# Side-chain changes in a minibinder for a diatom HPt domain

The target was an HPt domain-containing protein from Bacillariophyta.

Target sequence: MTSAPSSEFSHVIDYTEAMEQCGDDEEFLRELLSDLRGEVDAQIVKIDEVLKEPVNDQSFLLIMRASHVIKGASSNLMCQQLREGATNLEHAAAGANEIPTEDQASLDAAMEKVREKHVELMKGVESYHAFLKSVHI

Starting minibinder sequence: SREEEIRMIQRVIRGHVAKVPDIEEELNKLVDRMDKEPEKLAELLEKILEILEKEKEKLEKEFPGFGNPSYNVWRFLIKYVRRLLRKEQ

Computed backbone of the complex, before any changes:
Amino acid sequence: MTSAPSSEFSHVIDYTEAMEQCGDDEEFLRELLSDLRGEVDAQIVKIDEVLKEPVNDQSFLLIMRASHVIKGASSNLMCQQLREGATNLEHAAAGANEIPTEDQASLDAAMEKVREKHVELMKGVESYHAFLKSVHI
Amino acid sequence: SREEEIRMIQRVIRGHVAKVPDIEEELNKLVDRMDKEPEKLAELLEKILEILEKEKEKLEKEFPGFGNPSYNVWRFLIKYVRRLLRKEQ
Repeated sequence: MTSAPSSEFSHVIDYTEAMEQCGDDEEFLRELLSDLRGEVDAQIVKIDEVLKEPVNDQSFLLIMRASHVIKGASSNLMCQQLREGATNLEHAAAGANEIPTEDQASLDAAMEKVREKHVELMKGVESYHAFLKSVHI
Repeated sequence: SREEEIRMIQRVIRGHVAKVPDIEEELNKLVDRMDKEPEKLAELLEKILEILEKEKEKLEKEFPGFGNPSYNVWRFLIKYVRRLLRKEQ
């Protein structure tokens, strides 16, 4: 039984292209989309754990690395919303990681931007979960 | 048909392997045999999988935790080939 997504999810995934990349094997694509959910959820836990603690010298590097994993995994499956959100958070974290620890005003501004991009990524994660529910994954 | 299935397999693998030129030639030699030796498809897929797993392991040692641009291509190809092998059994 084929279950194509409604057009309301066209910003979440280019489903047609994802099917082409999988050789039109929808069972395989569905398996990969479920795998992506697991990877994304695991990386989000890592990011959330970092954000719950006071900033330290590893905070932005850890966020940058977790975001990079999400970006790569989502790009493979044409999940552009996750890719863009992860890219934006990765860039904000990379920029923050270059700020000297003694420059507290710049660090506060950079953390605010990181939190903003984290909120945006979380919206993409919610949309991805809704998409999967809509196609019964 | 079996012929159409093999052409699809070749197209998917070739499309992704083109993104990793270091071993493209080696992999394509095996891929090119699939339509010529369809009765050996599982054997050819096993050889491809072995090459892919060795390359992924090498990349993991050189770039642990960081995204090599090719790393996700290897993960995709390994999963795809493993799925094909399950279907051949």

All structures and binding effects described here were computed, and it would take experiments to confirm them.

(1) H16N left predicted binding about the same. In the binder's first helix, H16 had rested against the target's Q21 and formed a hydrogen bond with it, whereas the shorter asparagine hardly reached it. Contacts from binder F66 to target R65 and from binder R83 to target D25 also loosened. The bond to Q21 therefore seemed to contribute little. The starting sequence remained the parent, meaning the best design so far and the one on which the next change was made.

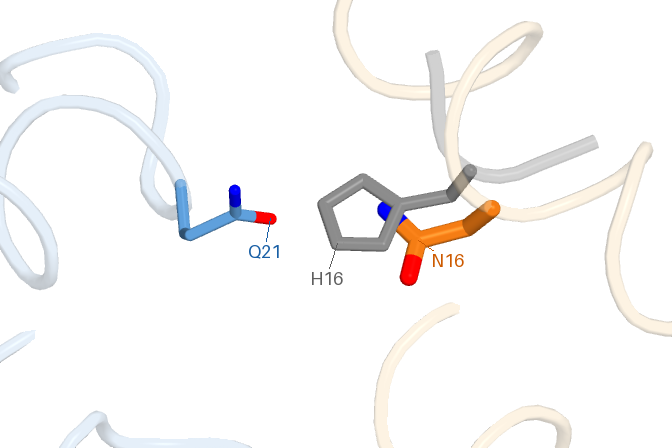
H16N beside target Q21, with the old side chain in gray, the new one in orange and the target in blue. Only one of the repeated predictions is pictured each time, with dashes for its possible hydrogen bonds; a bond that most other predictions lack is treated as absent in the text.

(2) R83Y was predicted to boost binding greatly. The arginine, in the binder's fourth helix, had lain against target D25, E27 and F28 and formed salt bridges with the acidic pair. Tyrosine touched the same residues and replaced the salt bridges with hydrogen bonds. An acidic patch might seem to call for a positive charge, but a rigid ring may have fitted better beside F28 while its hydroxyl still satisfied the carboxylates. This design became the parent.

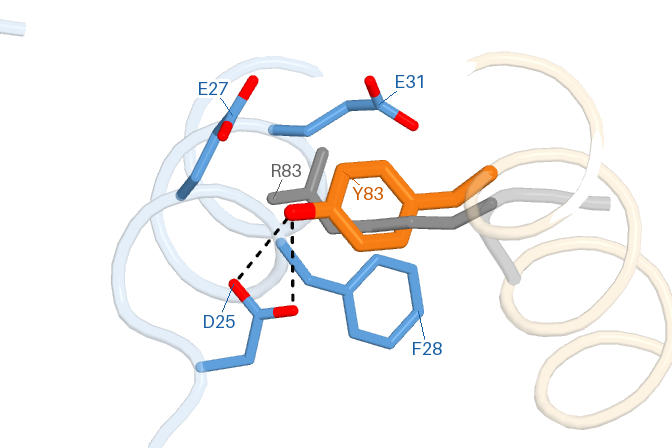
R83Y with target residues D25, E27, F28 and E31.

(3) Y83E came out far behind in the prediction. Where tyrosine had engaged target D25, E27 and F28, glutamate could not be placed with any certainty. A likely reason is that it brought a negative charge to an already acidic surface and had no ring to lay against F28. The parent kept Y83.

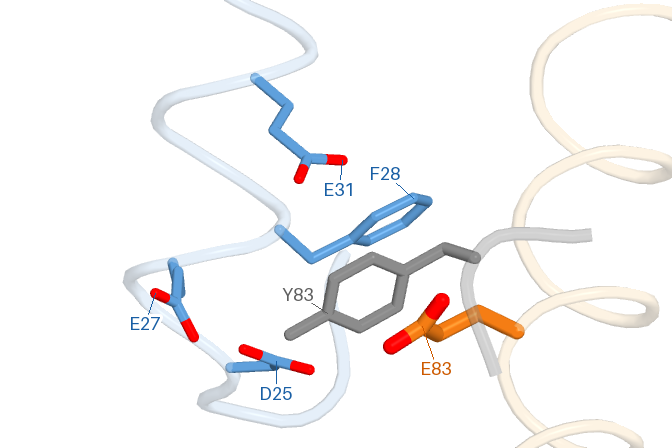
Y83E with target residues D25, E27, F28 and E31.

(4) V12Y made a much poorer predicted binder. The valine in the first helix had only grazed target Q21, C22 and G23. Tyrosine pressed against C22 and G23 and hydrogen-bonded to the backbone of Q21, but binder M8 lost touch with target G23, and binder Y83 lost its hydrogen bond to target E27. The large ring may have made its own contacts at the expense of the surrounding fit, and the change was dropped.

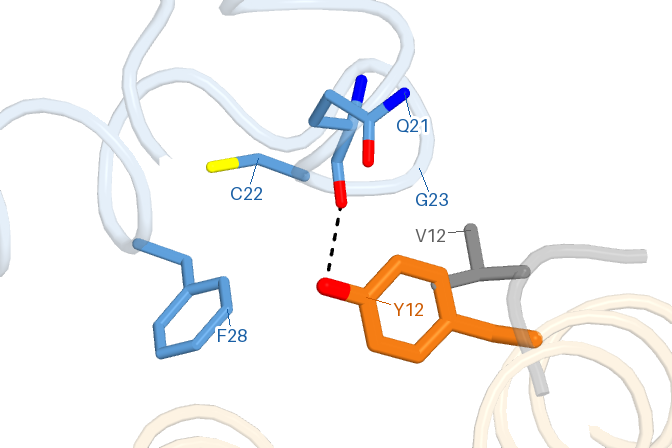
V12Y near target Q21, C22, G23 and F28.

(5) N68P+N72Y was predicted to stabilize the complex. Binder position 68, in a loop, made no lasting contact with the target as either residue. In the fourth helix, N72 had sat against target G72 and N76, while Y72 lay on H68 and G72 and made a backbone hydrogen bond with N76. Binder F66 also gained contact with target H68. Glycine leaves an open spot on a helix that a flat ring can cover, and proline can stiffen a loop, so either change could have helped. Both were carried forward.

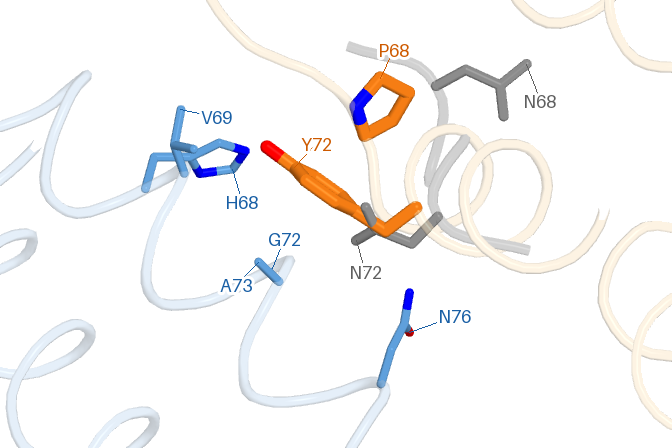
N68P+N72Y with target H68, V69, G72, A73 and N76.

(6) With M8T, predicted binding hardly moved. Threonine touched target G23 from the first helix, as methionine had, and a salt bridge appeared between binder R11 and target D24. That added pairing brought no clear benefit, perhaps because surface charges are already well accommodated by water. The parent stayed as it was.

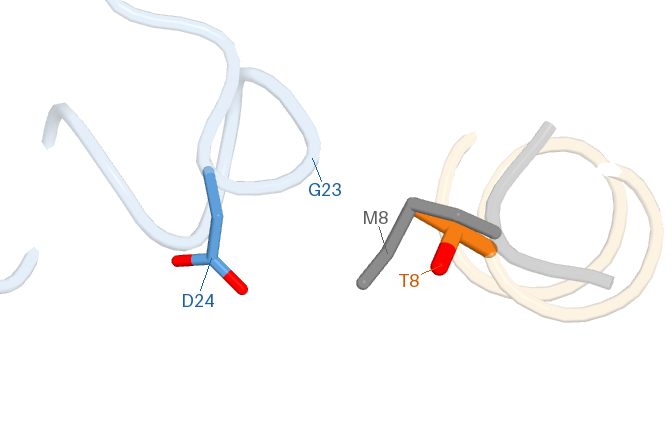
M8T beside target G23 and D24.

(7) M8A came out roughly level with the parent in the prediction. Alanine gave up most of methionine's contact with target G23. Together with the threonine result, this suggested that binder position 8 added little to the interface whether its side chain was long or short. M8 was retained.

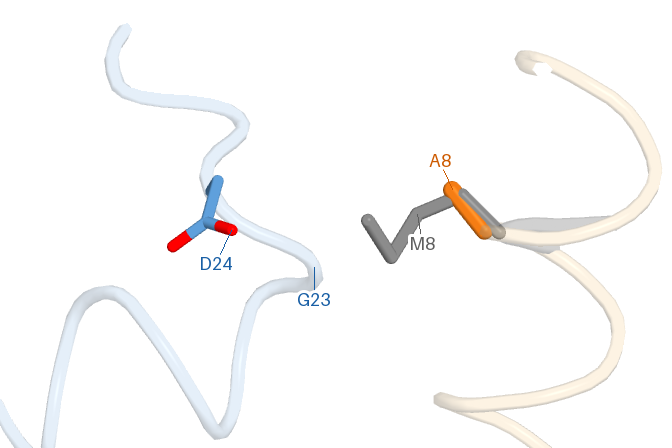
M8A beside target G23 and D24.

(8) G67I+K79L was predicted to diminish binding. In the binder's loop, I67 kept glycine's backbone hydrogen bond with target H68. In the fourth helix, L79 still lay against target F28 and L32 but could not form lysine's salt bridge with D35. New contacts from binder G65 to target R65, and from binder Y72 to target A73 and N76, did not compensate. The missing salt bridge is a plausible cause, though replacing a flexible loop glycine could also have carried a cost. Neither change was kept.

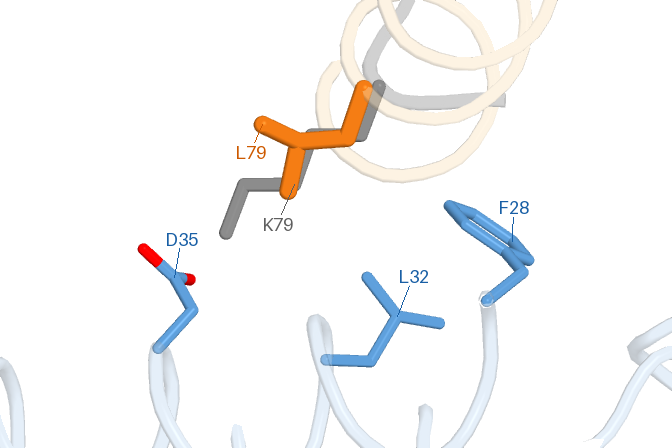
K79L with target F28, L32 and D35.

(9) W74A gave a better predicted binder. Although position 74 sat in the binder's fourth helix, neither tryptophan nor alanine held a consistent contact with the target there. The visible difference was at binder F66, which now also reached target L61 and M64. Removing the bulky side chain may have let the nearby loop settle against the target, but that is an indirect inference. The design with A74 became the parent.

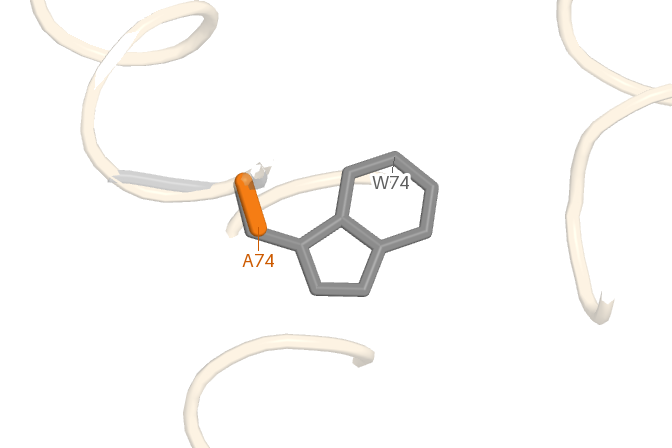
W74A, with no target residue near enough to be shown.

(10) G67P made no appreciable difference to predicted binding. Proline preserved the loop's backbone hydrogen bond with target H68, and binder H16 picked up a hydrogen bond to the backbone of target Q21. The loop apparently did not need glycine's flexibility at this position, but with no clear gain, G67 stayed.

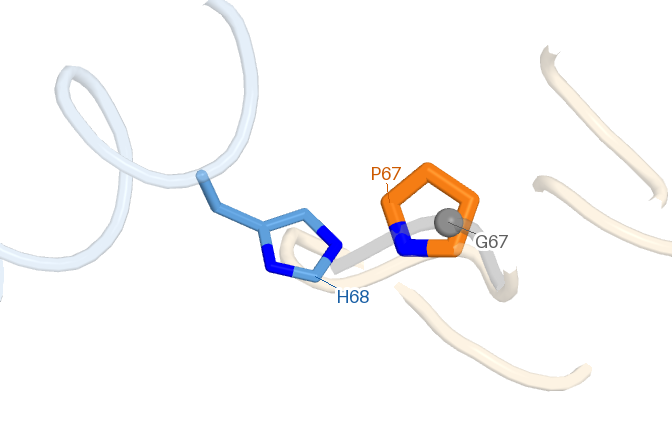
G67P next to target H68.

(11) Y72L was predicted to destabilize the complex severely. Leucine still touched target G72, but the backbone hydrogen bond with target N76 disappeared, and binder F66 came away from target L61, M64 and R65. A hydrophobic side chain alone was evidently not enough. The flat tyrosine ring may have seated this end of the helix, and the loop before it, in a way that branched leucine could not. The parent kept Y72.

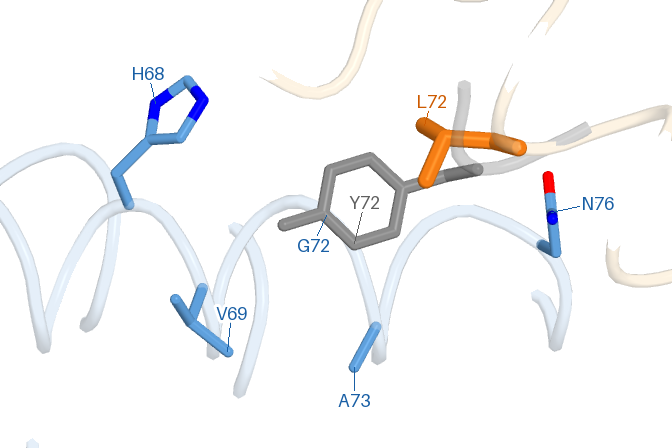
Y72L with target H68, V69, G72, A73 and N76.

(12) F66I finished about even with the parent in the prediction. From the binder's loop, phenylalanine had spread across target L61, M64, R65 and H68, while isoleucine only brushed R65 and H68. Losing so much contact at so little cost suggested that this patch mattered less than it appeared to. It also cast doubt on F66 as the explanation for the W74A and Y72L results. The change was not adopted.

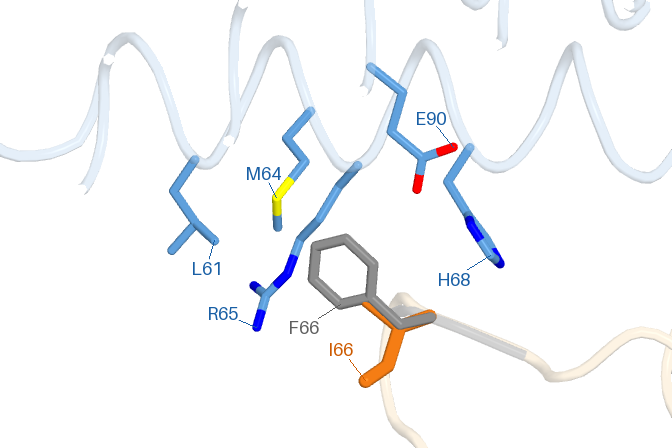
F66I with target L61, M64, R65, H68 and E90.

(13) F76A+K79Y produced a far poorer predicted binder. Both changes lay in the fourth helix. F76 had nestled among target C22, F28 and L32, whereas alanine touched only the target's N76. Y79 kept lysine's contact with target L32 but lost F28 and the salt bridge with D35. Binder Y72 gained contact with target H68, but the hydrogen bonds from binder H16 to target Q21 and binder Y83 to target E27 vanished. Uncovering the hydrophobic patch and removing the charge pair could each have hurt, and their shares could not be separated. Both changes were discarded.

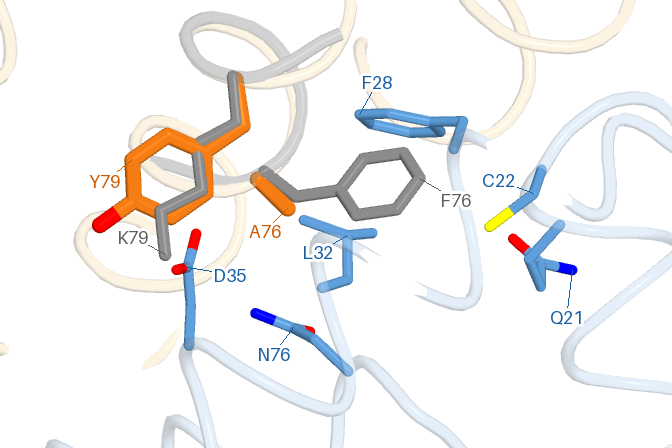
F76A+K79Y with target Q21, C22, F28, L32, D35 and N76.

(14) H16Y+F66L left the predicted stability of the complex essentially unchanged. In the first helix, Y16 hydrogen-bonded to target Q21 without histidine's close packing. In the loop, L66 held on to target M64, R65 and H68 but no longer reached L61. This agreed with the earlier single changes, in which both binder positions had been tolerant. The parent was unaltered.

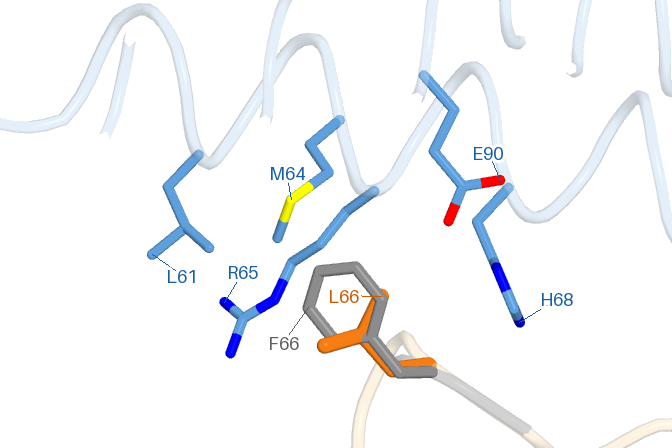
F66L with target L61, M64, R65, H68 and E90.

(15) Y80A was neither a clearly better nor a clearly poorer predicted binder. Even alanine reached target F28 from this spot on the fourth helix. Binder K79 lost its contact with F28, while binder M8 gained contacts with target D25 and F28, and binder R11 paired with target D24. The ring seemed dispensable, possibly because methionine took over part of its role. Y80 remained in the parent.

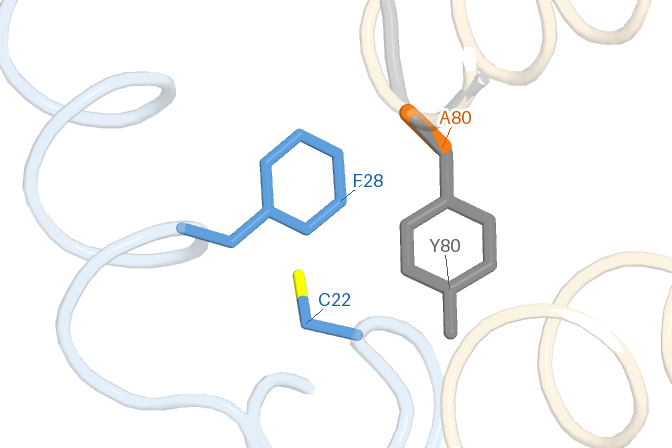
Y80A near target C22 and F28.

(16) F76Y+R86F came out behind in the prediction. Binder Y76 hydrogen-bonded to the backbone of target Q21 and touched L32 and N76, giving up phenylalanine's contacts with C22 and F28. Farther along the fourth helix, F86 lost arginine's salt bridge with target E31 and found no stable partner. The hydrogen bond from binder Y83 to target E27 also went. The cost could have come from adding a hydroxyl at a hydrophobic site, from removing the charge, or from both, and neither change was kept.

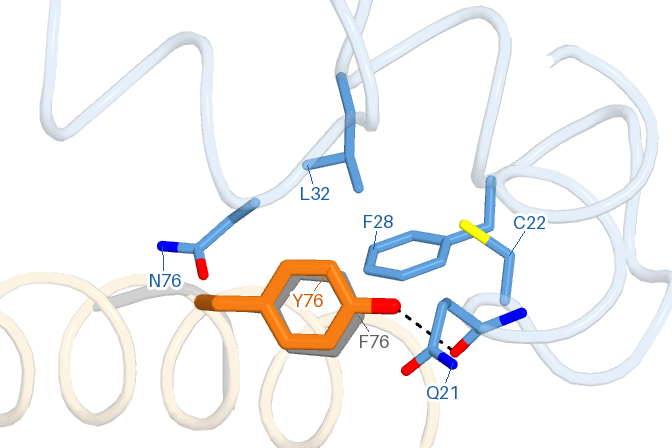
F76Y with target Q21, C22, F28, L32 and N76.

(17) F76I had little effect on predicted binding. Isoleucine kept contact with target L32 and traded C22 and F28 for the target's N76. Binder Y72 gained contacts with target H68 and V69, while binder H16 lost its hydrogen bond to target Q21. An aromatic ring thus appeared unnecessary at binder position 76, and lost contact with C22 and F28 was unlikely to explain the earlier paired results on its own. F76 stayed.

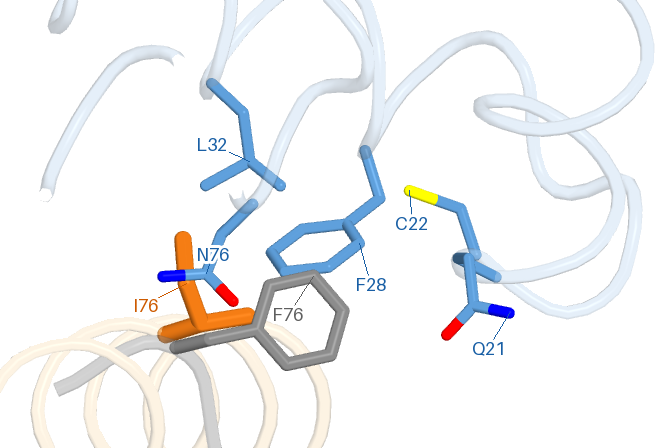
F76I with target Q21, C22, F28, L32 and N76.

The best design overall was design 9, which carried N68P+N72Y+W74A+R83Y. It was a far better predicted binder than the starting sequence, and its interface was modelled with confidence.

Final minibinder sequence: SREEEIRMIQRVIRGHVAKVPDIEEELNKLVDRMDKEPEKLAELLEKILEILEKEKEKLEKEFPGFGPPSYYVARFLIKYVRYLLRKEQ

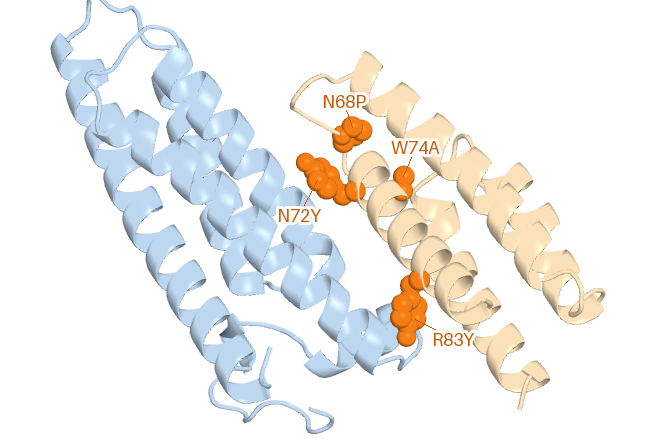
The final complex, with the target in pale blue, the binder in pale orange and the side chains that differ from the start as orange spheres.

The predictions favored a binder that held this target mainly through its fourth helix, with tyrosines at positions 72 and 83. Y83 combined a ring against target F28 with hydrogen bonds to D25 and E27, and it far outperformed both arginine and glutamate. Y72 covered target G72 and made a backbone hydrogen bond with N76, and leucine was a very poor substitute. Away from direct contact, alanine was preferred to tryptophan at binder position 74. P68 belonged to a favorable pair but was never tested alone.

Between the tyrosines, binder position 76 suited a sizeable hydrophobic side chain, either phenylalanine or isoleucine, against target L32. Positive charges along the helix matched the target's acidic surface, with binder R75, K79, R86 and K87 pairing with target E39, D35, E31 and E27, respectively. Designs that replaced K79 or R86 fell behind, although each carried another change, so keeping those charges is a reasonable precaution. Binder positions 8, 16, 66 and 80 tolerated the substitutions tried, and position 67 accepted proline. The predictions argued most clearly against an acid at position 83, the loss of tyrosine at position 72 and a bulky ring at position 12.